The target is thioredoxin from Actinomycetaceae.

Target sequence: MATLEITTENLQDTIEKNDIVFLDFWADWCPPCRAFGPVFEAASREHPEMVFGKVDTESQPALAAAFKITSIPTLVAFRGGKQVFAQPGALNAQGLGRVIAEVAQ

Starting binder sequence: NNEDDRRRRNPKIMILFANLAKRILEKGGFSDDEVRRILREGLEEYLAEQDWTEEQREEARRNFEEAIEKFLEIRRR

Predicted structure:
């Protein structure tokens, strides 16, 4: 499944109706975000049972504040409607794969 | 105490914050003090409906204050 755009209007439904949700907080002006984006998108296709959501911090300042985002990219994960992971920094495919496996345990 | 940990990671307060903050941005024209008042009042209305301990209520207030200050910082940009 391709990535999903996350806004204040769909965040709650997304995390409540899906077992595992990853969020990528990003912005266009952020070079490491642009490097991480393709890695995140590829993972979304490898894990069609999970949701991979992108939060554009320029258009979603309320969400950036709510999650207390201090640097981008930041990866957040929800399982069973609860936040279980948050880590700043871009990951490569291997690193993201390890996080996905850990969240899915 | 896994139930308390799960409750602290519950996103409902975060979602409440995000929805209120979005409405504040849409309407515009609020001072920093008005923003703080609106967000604090929204939290207190939510807490009044919860069967939580005072420790849990105070933790929620601290987390909300951190988000408020981040929001005001972002708004000033």

All structures and binding effects described here are computed, not measured.

## Variant 1: A18Y

Relative to the starting design, A18Y is predicted to give a much poorer binder. Binder Ala18, in helix 1, lightly touches target Thr8, Ala62, Leu63 and Ala66. With tyrosine there, the binder cannot be placed reliably on the target, which suggests that the gap holding a methyl group has no room for an aromatic ring. The starting sequence remains the working design.

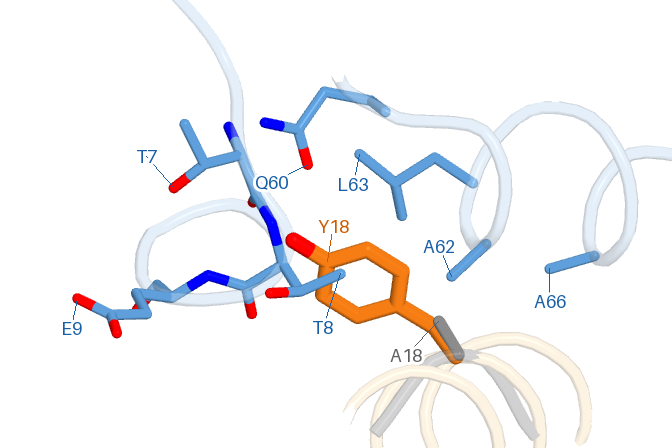
A18Y laid onto the earlier pose near target Thr8, Ala62, Leu63 and Ala66, with the old side chain gray, the new one orange and target residues blue. These views use one predicted model apiece and draw its polar contacts as dashes; the text counts only contacts that most of the models share.

## Variant 2: R7L

Modelling indicates that R7L strengthens the interface. Neither arginine nor leucine at this helix 1 position makes a lasting target contact, so contacts do not explain the gain. Removing one charge from a run of binder arginines may ease repulsion within the helix. R7L enters the working design.

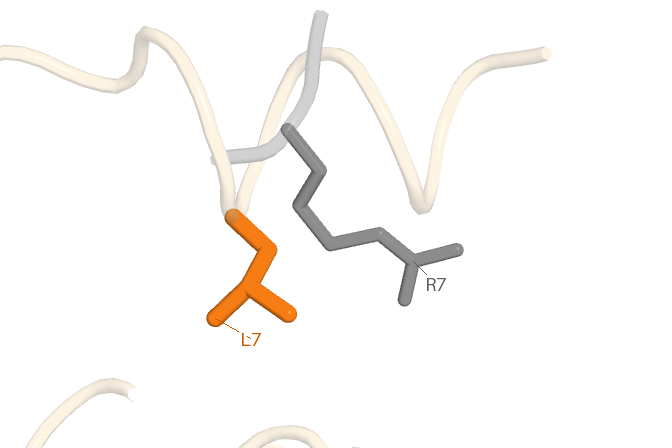
R7L, with no target residue close enough to be drawn.

## Variant 3: Q56H

Variant Q56H behaves in the prediction as a compromised binder. Binder residue 56, in helix 3, has no persistent contact with the target before or after the edit. The cause may be indirect, such as histidine's lower tendency to form helices. Gln56 is retained.

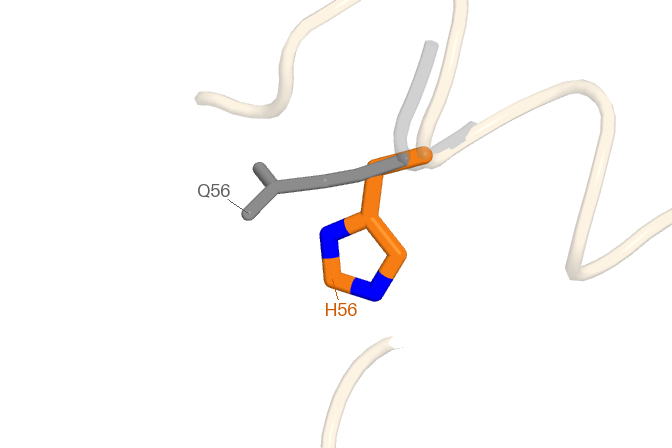
Q56H, with no target residue within drawing range.

## Variant 4: A18Q

A18Q is expected to make the binder bind the target far worse. The light contacts of binder Ala18 with target Thr8, Ala62, Leu63 and Ala66 give way to a complex with no dependable geometry. Glutamine is slimmer and more flexible than tyrosine, yet apparently still too large, and its amide would find few partners on this mostly nonpolar patch. The edit is discarded.

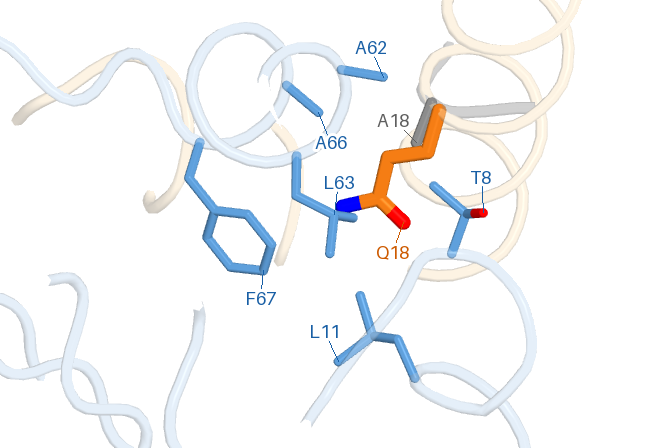
A18Q laid onto the earlier pose, beside target Thr8, Leu11, Ala62, Leu63, Ala66 and Phe67.

## Variant 5: K12H/F17Y

When modelled in the working design, K12H/F17Y appears strongly unfavorable to binding. In binder helix 1, Lys12 only grazes target Glu16, whereas Phe17 rests against target Ala65 and Ala66. The variant has no well-defined bound position. Burying a new hydroxyl against two alanines could be costly, but the effects of the two edits cannot be separated. Neither is kept.

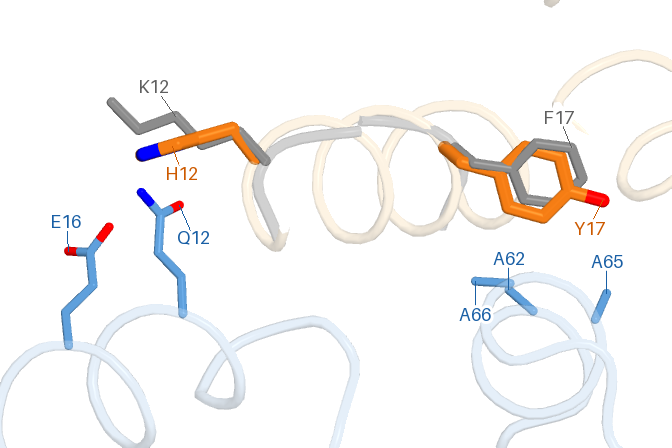
K12H/F17Y with target Gln12, Glu16, Ala62, Ala65 and Ala66.

## Variant 6: E66W

Against the target, the E66W form is predicted to perform far worse than the working design. Binder Glu66, in helix 3, lies against target Lys68 and forms a salt bridge with it. Tryptophan removes the complementary charge and adds a bulky ring, and the binder's placement becomes uncertain. Either change could be responsible, and Glu66 stays.

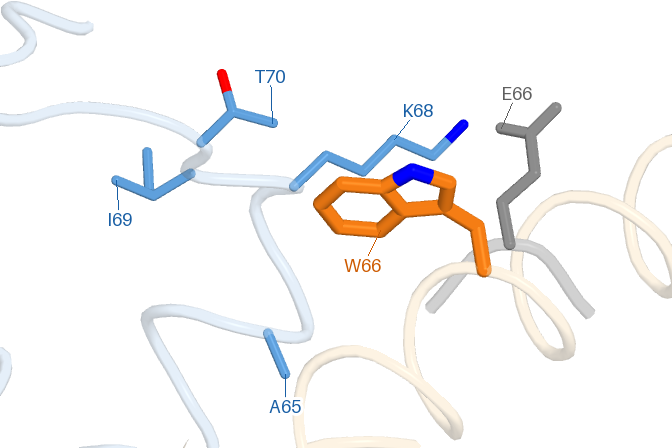
E66W near target Ala65, Lys68, Ile69 and Thr70.

## Variant 7: M14S/I74Q

Compared with the working design, M14S/I74Q gives a much poorer predicted binder. Binder Met14 in helix 1 meets target Ala66, Phe67 and Phe78, while binder Ile74 in helix 3 covers target Pro61, Ala64 and Ala65. No reliable complex emerges once both are polar. Lost hydrophobic packing is the likely cause, though the share of each edit is unknown. Both are dropped.

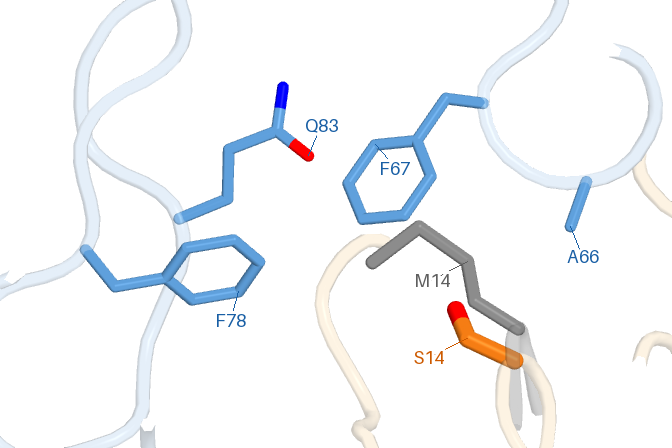
M14S laid onto the earlier pose, with target Ala66, Phe67, Phe78 and Gln83.

## Variant 8: W52Y/A67S

According to the model, W52Y/A67S strengthens the interface. Binder residue 52 lies in a loop and makes no sustained target contact as either aromatic. In helix 3, binder Ala67 only brushes target Ala65, Ala66 and Lys68, whereas Ser67 hydrogen bonds to the backbone of the two alanines.

A hydroxyl adds little volume and can reach backbone groups across a narrow gap. This makes Ser67 the more plausible source of the gain, although the pair does not isolate it. Both edits join the working design.

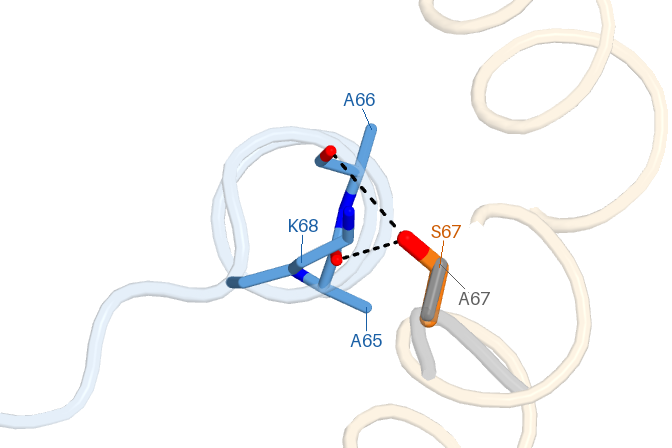
A67S beside target Ala65, Ala66 and Lys68.

## Variant 9: A18K

Variant A18K is computed to be a severely compromised binder. Where binder Ala18 sits close to target Thr8, Ala62, Leu63 and Ala66, lysine holds no stable contact, and the binder adopts a different pose. Aromatic, neutral polar and charged replacements all fare badly here, which points to size as the shared problem. Ala18 is retained.

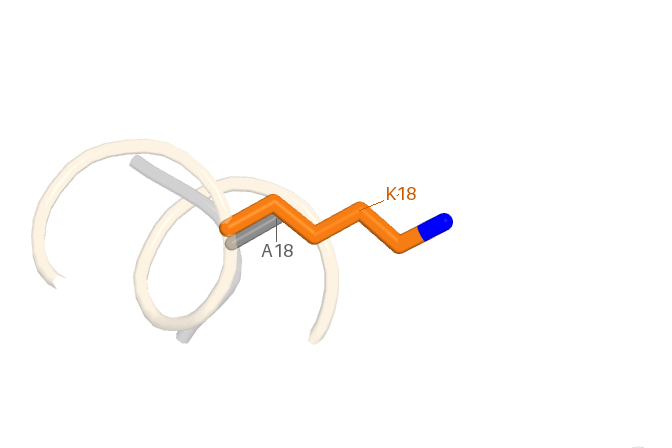
A18K with the old binder laid onto the new pose and no target residue near enough to show.

## Variant 10: I15S

I15S is predicted to make the binder bind the target much worse. Binder Ile15, in helix 1, leans on target Gln12, a contact that serine does not maintain. The pose shifts, and binder Arg9, Met14 and Leu25 lose their packing against target Gln83, Ala66 and Pro61, respectively. The branched side chain therefore seems to help seat the whole helix. The edit is not carried forward.

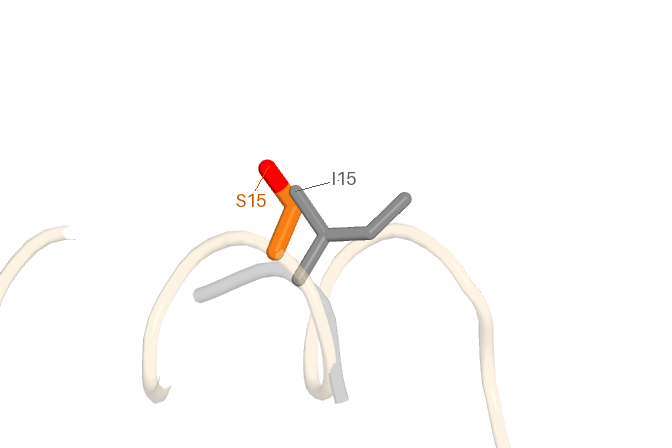
I15S with the old binder laid onto the new pose and no target residue in drawing range.

## Variant 11: F17K/I74Y

Placed in the working design, F17K/I74Y seems highly unfavorable to predicted binding. Binder Phe17 covers target Ala65 and Ala66, and binder Ile74 covers target Ala64 and Ala65. The variant yields no trustworthy bound arrangement. Lysine would bring a charge onto this alanine patch and tyrosine may crowd it, so either edit could account for the loss. Neither is adopted.

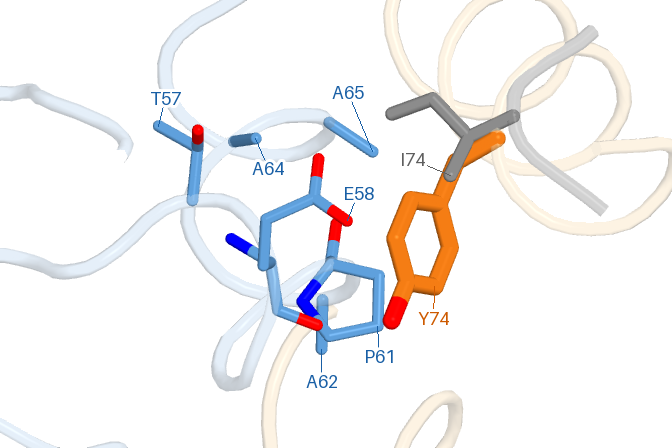
I74Y laid onto the earlier pose, near target Pro61, Ala62, Ala64 and Ala65.

## Variant 12: A21M

The A21M form performs far worse than the working design in the computation. Binder Ala21, in helix 1, sits directly against target Ala62, and with methionine the binder has no clear docking position. Two facing alanines let helices approach closely, so a long side chain probably forces them apart despite being hydrophobic. Ala21 stays.

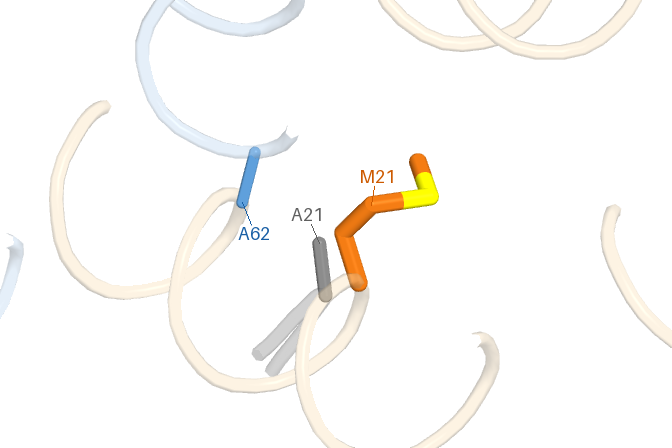
A21M opposite target Ala62.

## Variant 13: R9E/S67F

Relative to the working design, R9E/S67F is expected to give a much poorer binder. Binder Arg9, in helix 1, packs against target Gln83 and shares a backbone-to-backbone hydrogen bond with it, whereas Glu9 only skims target Lys82 and Gln83. Binder Phe67 trades serine's hydrogen bonds to the target backbone for packing against target Ala66 and Lys68.

Binder Asn63 also loses its hydrogen bond to target Lys68, while binder Ala18 and Ile74 gain packing against target Ala62 and Pro61, respectively. The added packing apparently cannot replace the lost bonds, though neither edit can be blamed individually. Both are discarded.

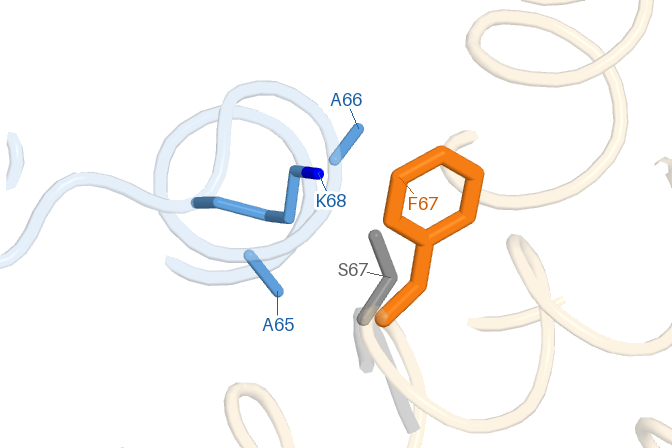
S67F with target Ala65, Ala66 and Lys68.

## Variant 14: N10S

The model suggests that N10S leaves the interface about as strong as before. Binder Asn10, in helix 1, has no regular target partner, and serine only just reaches target Lys82. Binder Ile74 gains packing against target Pro61 as binder Arg9 loses it against target Gln83, changes that may offset each other. The working design keeps Asn10.

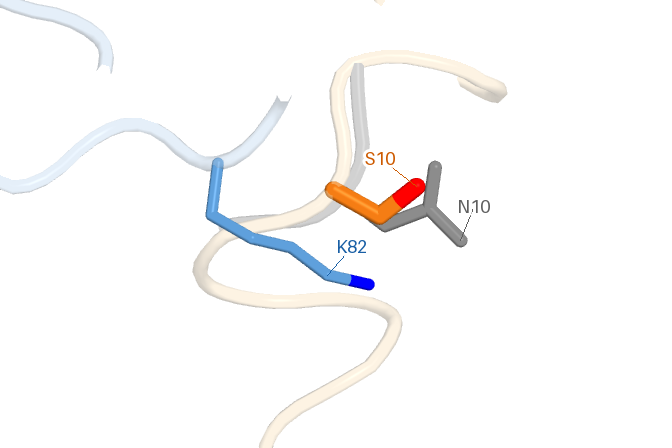
N10S near target Lys82.

## Variant 15: P11A

Variant P11A behaves as an improved binder in the prediction. Binder Pro11, in helix 1, packs against target Ile15 and Phe78, while alanine makes only glancing contact with target Phe78 and Gly81. However, binder Asp4 and Leu7 now pack against target Lys82, and Asp4 forms a salt bridge with it.

In exchange, binder Arg9 and Met14 lose packing against target Gln83 and Ala66, respectively, and binder Glu66 loses its salt bridge to target Lys68. Proline tends to distort helices, so its removal may let the start of helix 1 settle against the target. P11A is carried forward.

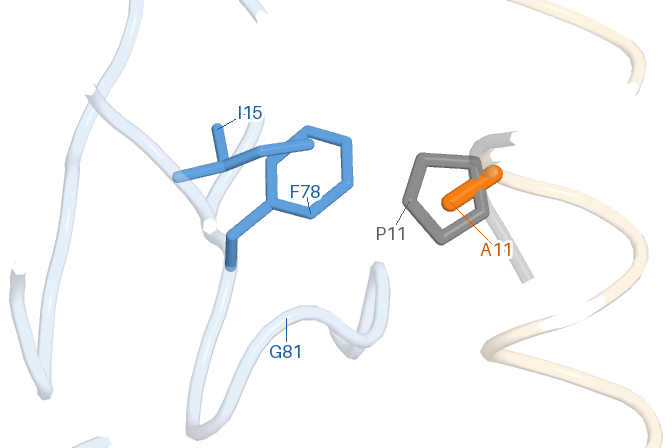
P11A with target Ile15, Phe78 and Gly81.

## Variant 16: S67L

S67L is computed to make the binder bind the target worse. Binder Ser67 hydrogen bonds to target Lys68 and to the backbone of target Ala65 and Ala66, whereas leucine only packs against Ala66 and Lys68. Binder Asn63 loses its hydrogen bond to target Lys68, and binder Phe17 its packing against target Ala65.

Binder Met14 regains contact with target Ala66 and binder Glu66 its salt bridge, apparently without compensating. This single edit supports a preference for hydrogen bonding over bulk at this position, and Ser67 stays.

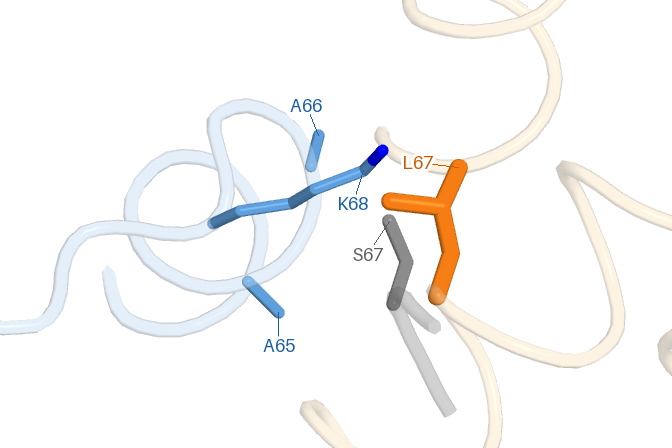
S67L beside target Ala65, Ala66 and Lys68.

## Variant 17: F71L

In the working design, F71L appears inconsequential for predicted binding. Phenylalanine and leucine at this helix 3 position both rest on target Ala65. A nonpolar side chain seems sufficient to cover that methyl group, with no need for a ring. The working design retains Phe71.

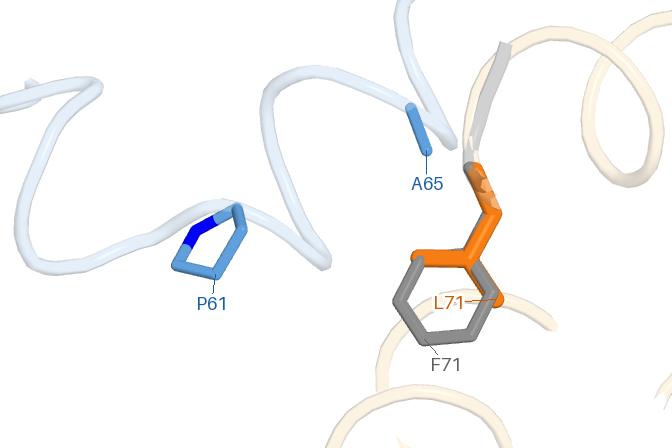
F71L near target Pro61 and Ala65.

## Variant 18: F17T

Against the target, the modelled F17T form performs far worse than the working design. Binder Phe17 spans target Ala65 and Ala66, but threonine reaches only Ala66. Binder Ser67 loses its hydrogen bonds to target Lys68 and the Ala65 backbone, and binder Asn63 exchanges its hydrogen bond to Lys68 for one involving backbone.

Binder Glu66 recovers its salt bridge to target Lys68 and binder Ile74 gains packing against target Pro61, but these seem insufficient. The large ring probably both covers the alanines and helps position helix 3. The edit is rejected.

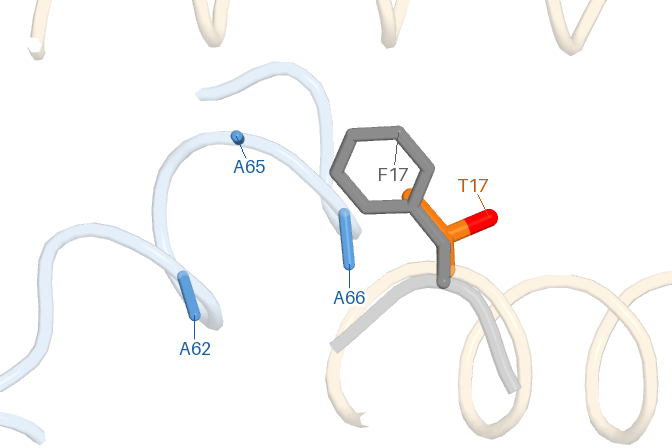
F17T with target Ala62, Ala65 and Ala66.

## Final design and target preferences

The best design carries R7L/P11A/W52Y/A67S. It is predicted to bind far better than the starting design, and its interface is modelled with confidence.

Final binder sequence: NNEDDRLRRNAKIMILFANLAKRILEKGGFSDDEVRRILREGLEEYLAEQDYTEEQREEARRNFEESIEKFLEIRRR

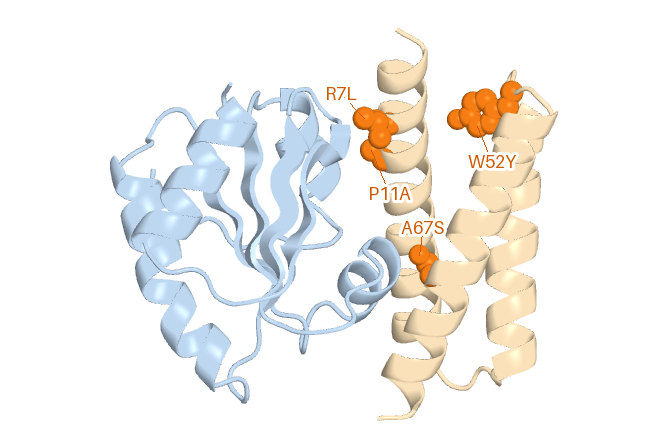
The final complex, with the target pale blue, the binder pale orange and side chains that differ from the start as orange spheres.

The predictions favor a close, nonpolar fit of binder helices 1 and 3 over the target helix from Pro61 to Phe67. On the binder, this calls for small residues at Ala18 and Ala21 and a large hydrophobic one at Phe17. Met14, Leu25 and Ile74 add nonpolar packing, and position 71 accepts phenylalanine or leucine. Alongside, binder Ile15 appears to brace helix 1 against target Gln12, and binder Lys22 pairs with target Glu9.

Around this core, the predictions favor polar complements. Binder Ser67 bonds to the target backbone and, with Asn63 and Glu66, engages target Lys68. With alanine replacing proline at binder position 11, Asp4, Leu7 and Arg8 gather around target Lys82.

The changes to avoid in the binder are enlarging Ala18 or Ala21, replacing Ile15 or Phe17 with small polar residues, and exchanging Glu66 or Ser67 for hydrophobic bulk. Positions without direct contacts also deserve attention, since edits there shift predicted binding in both directions.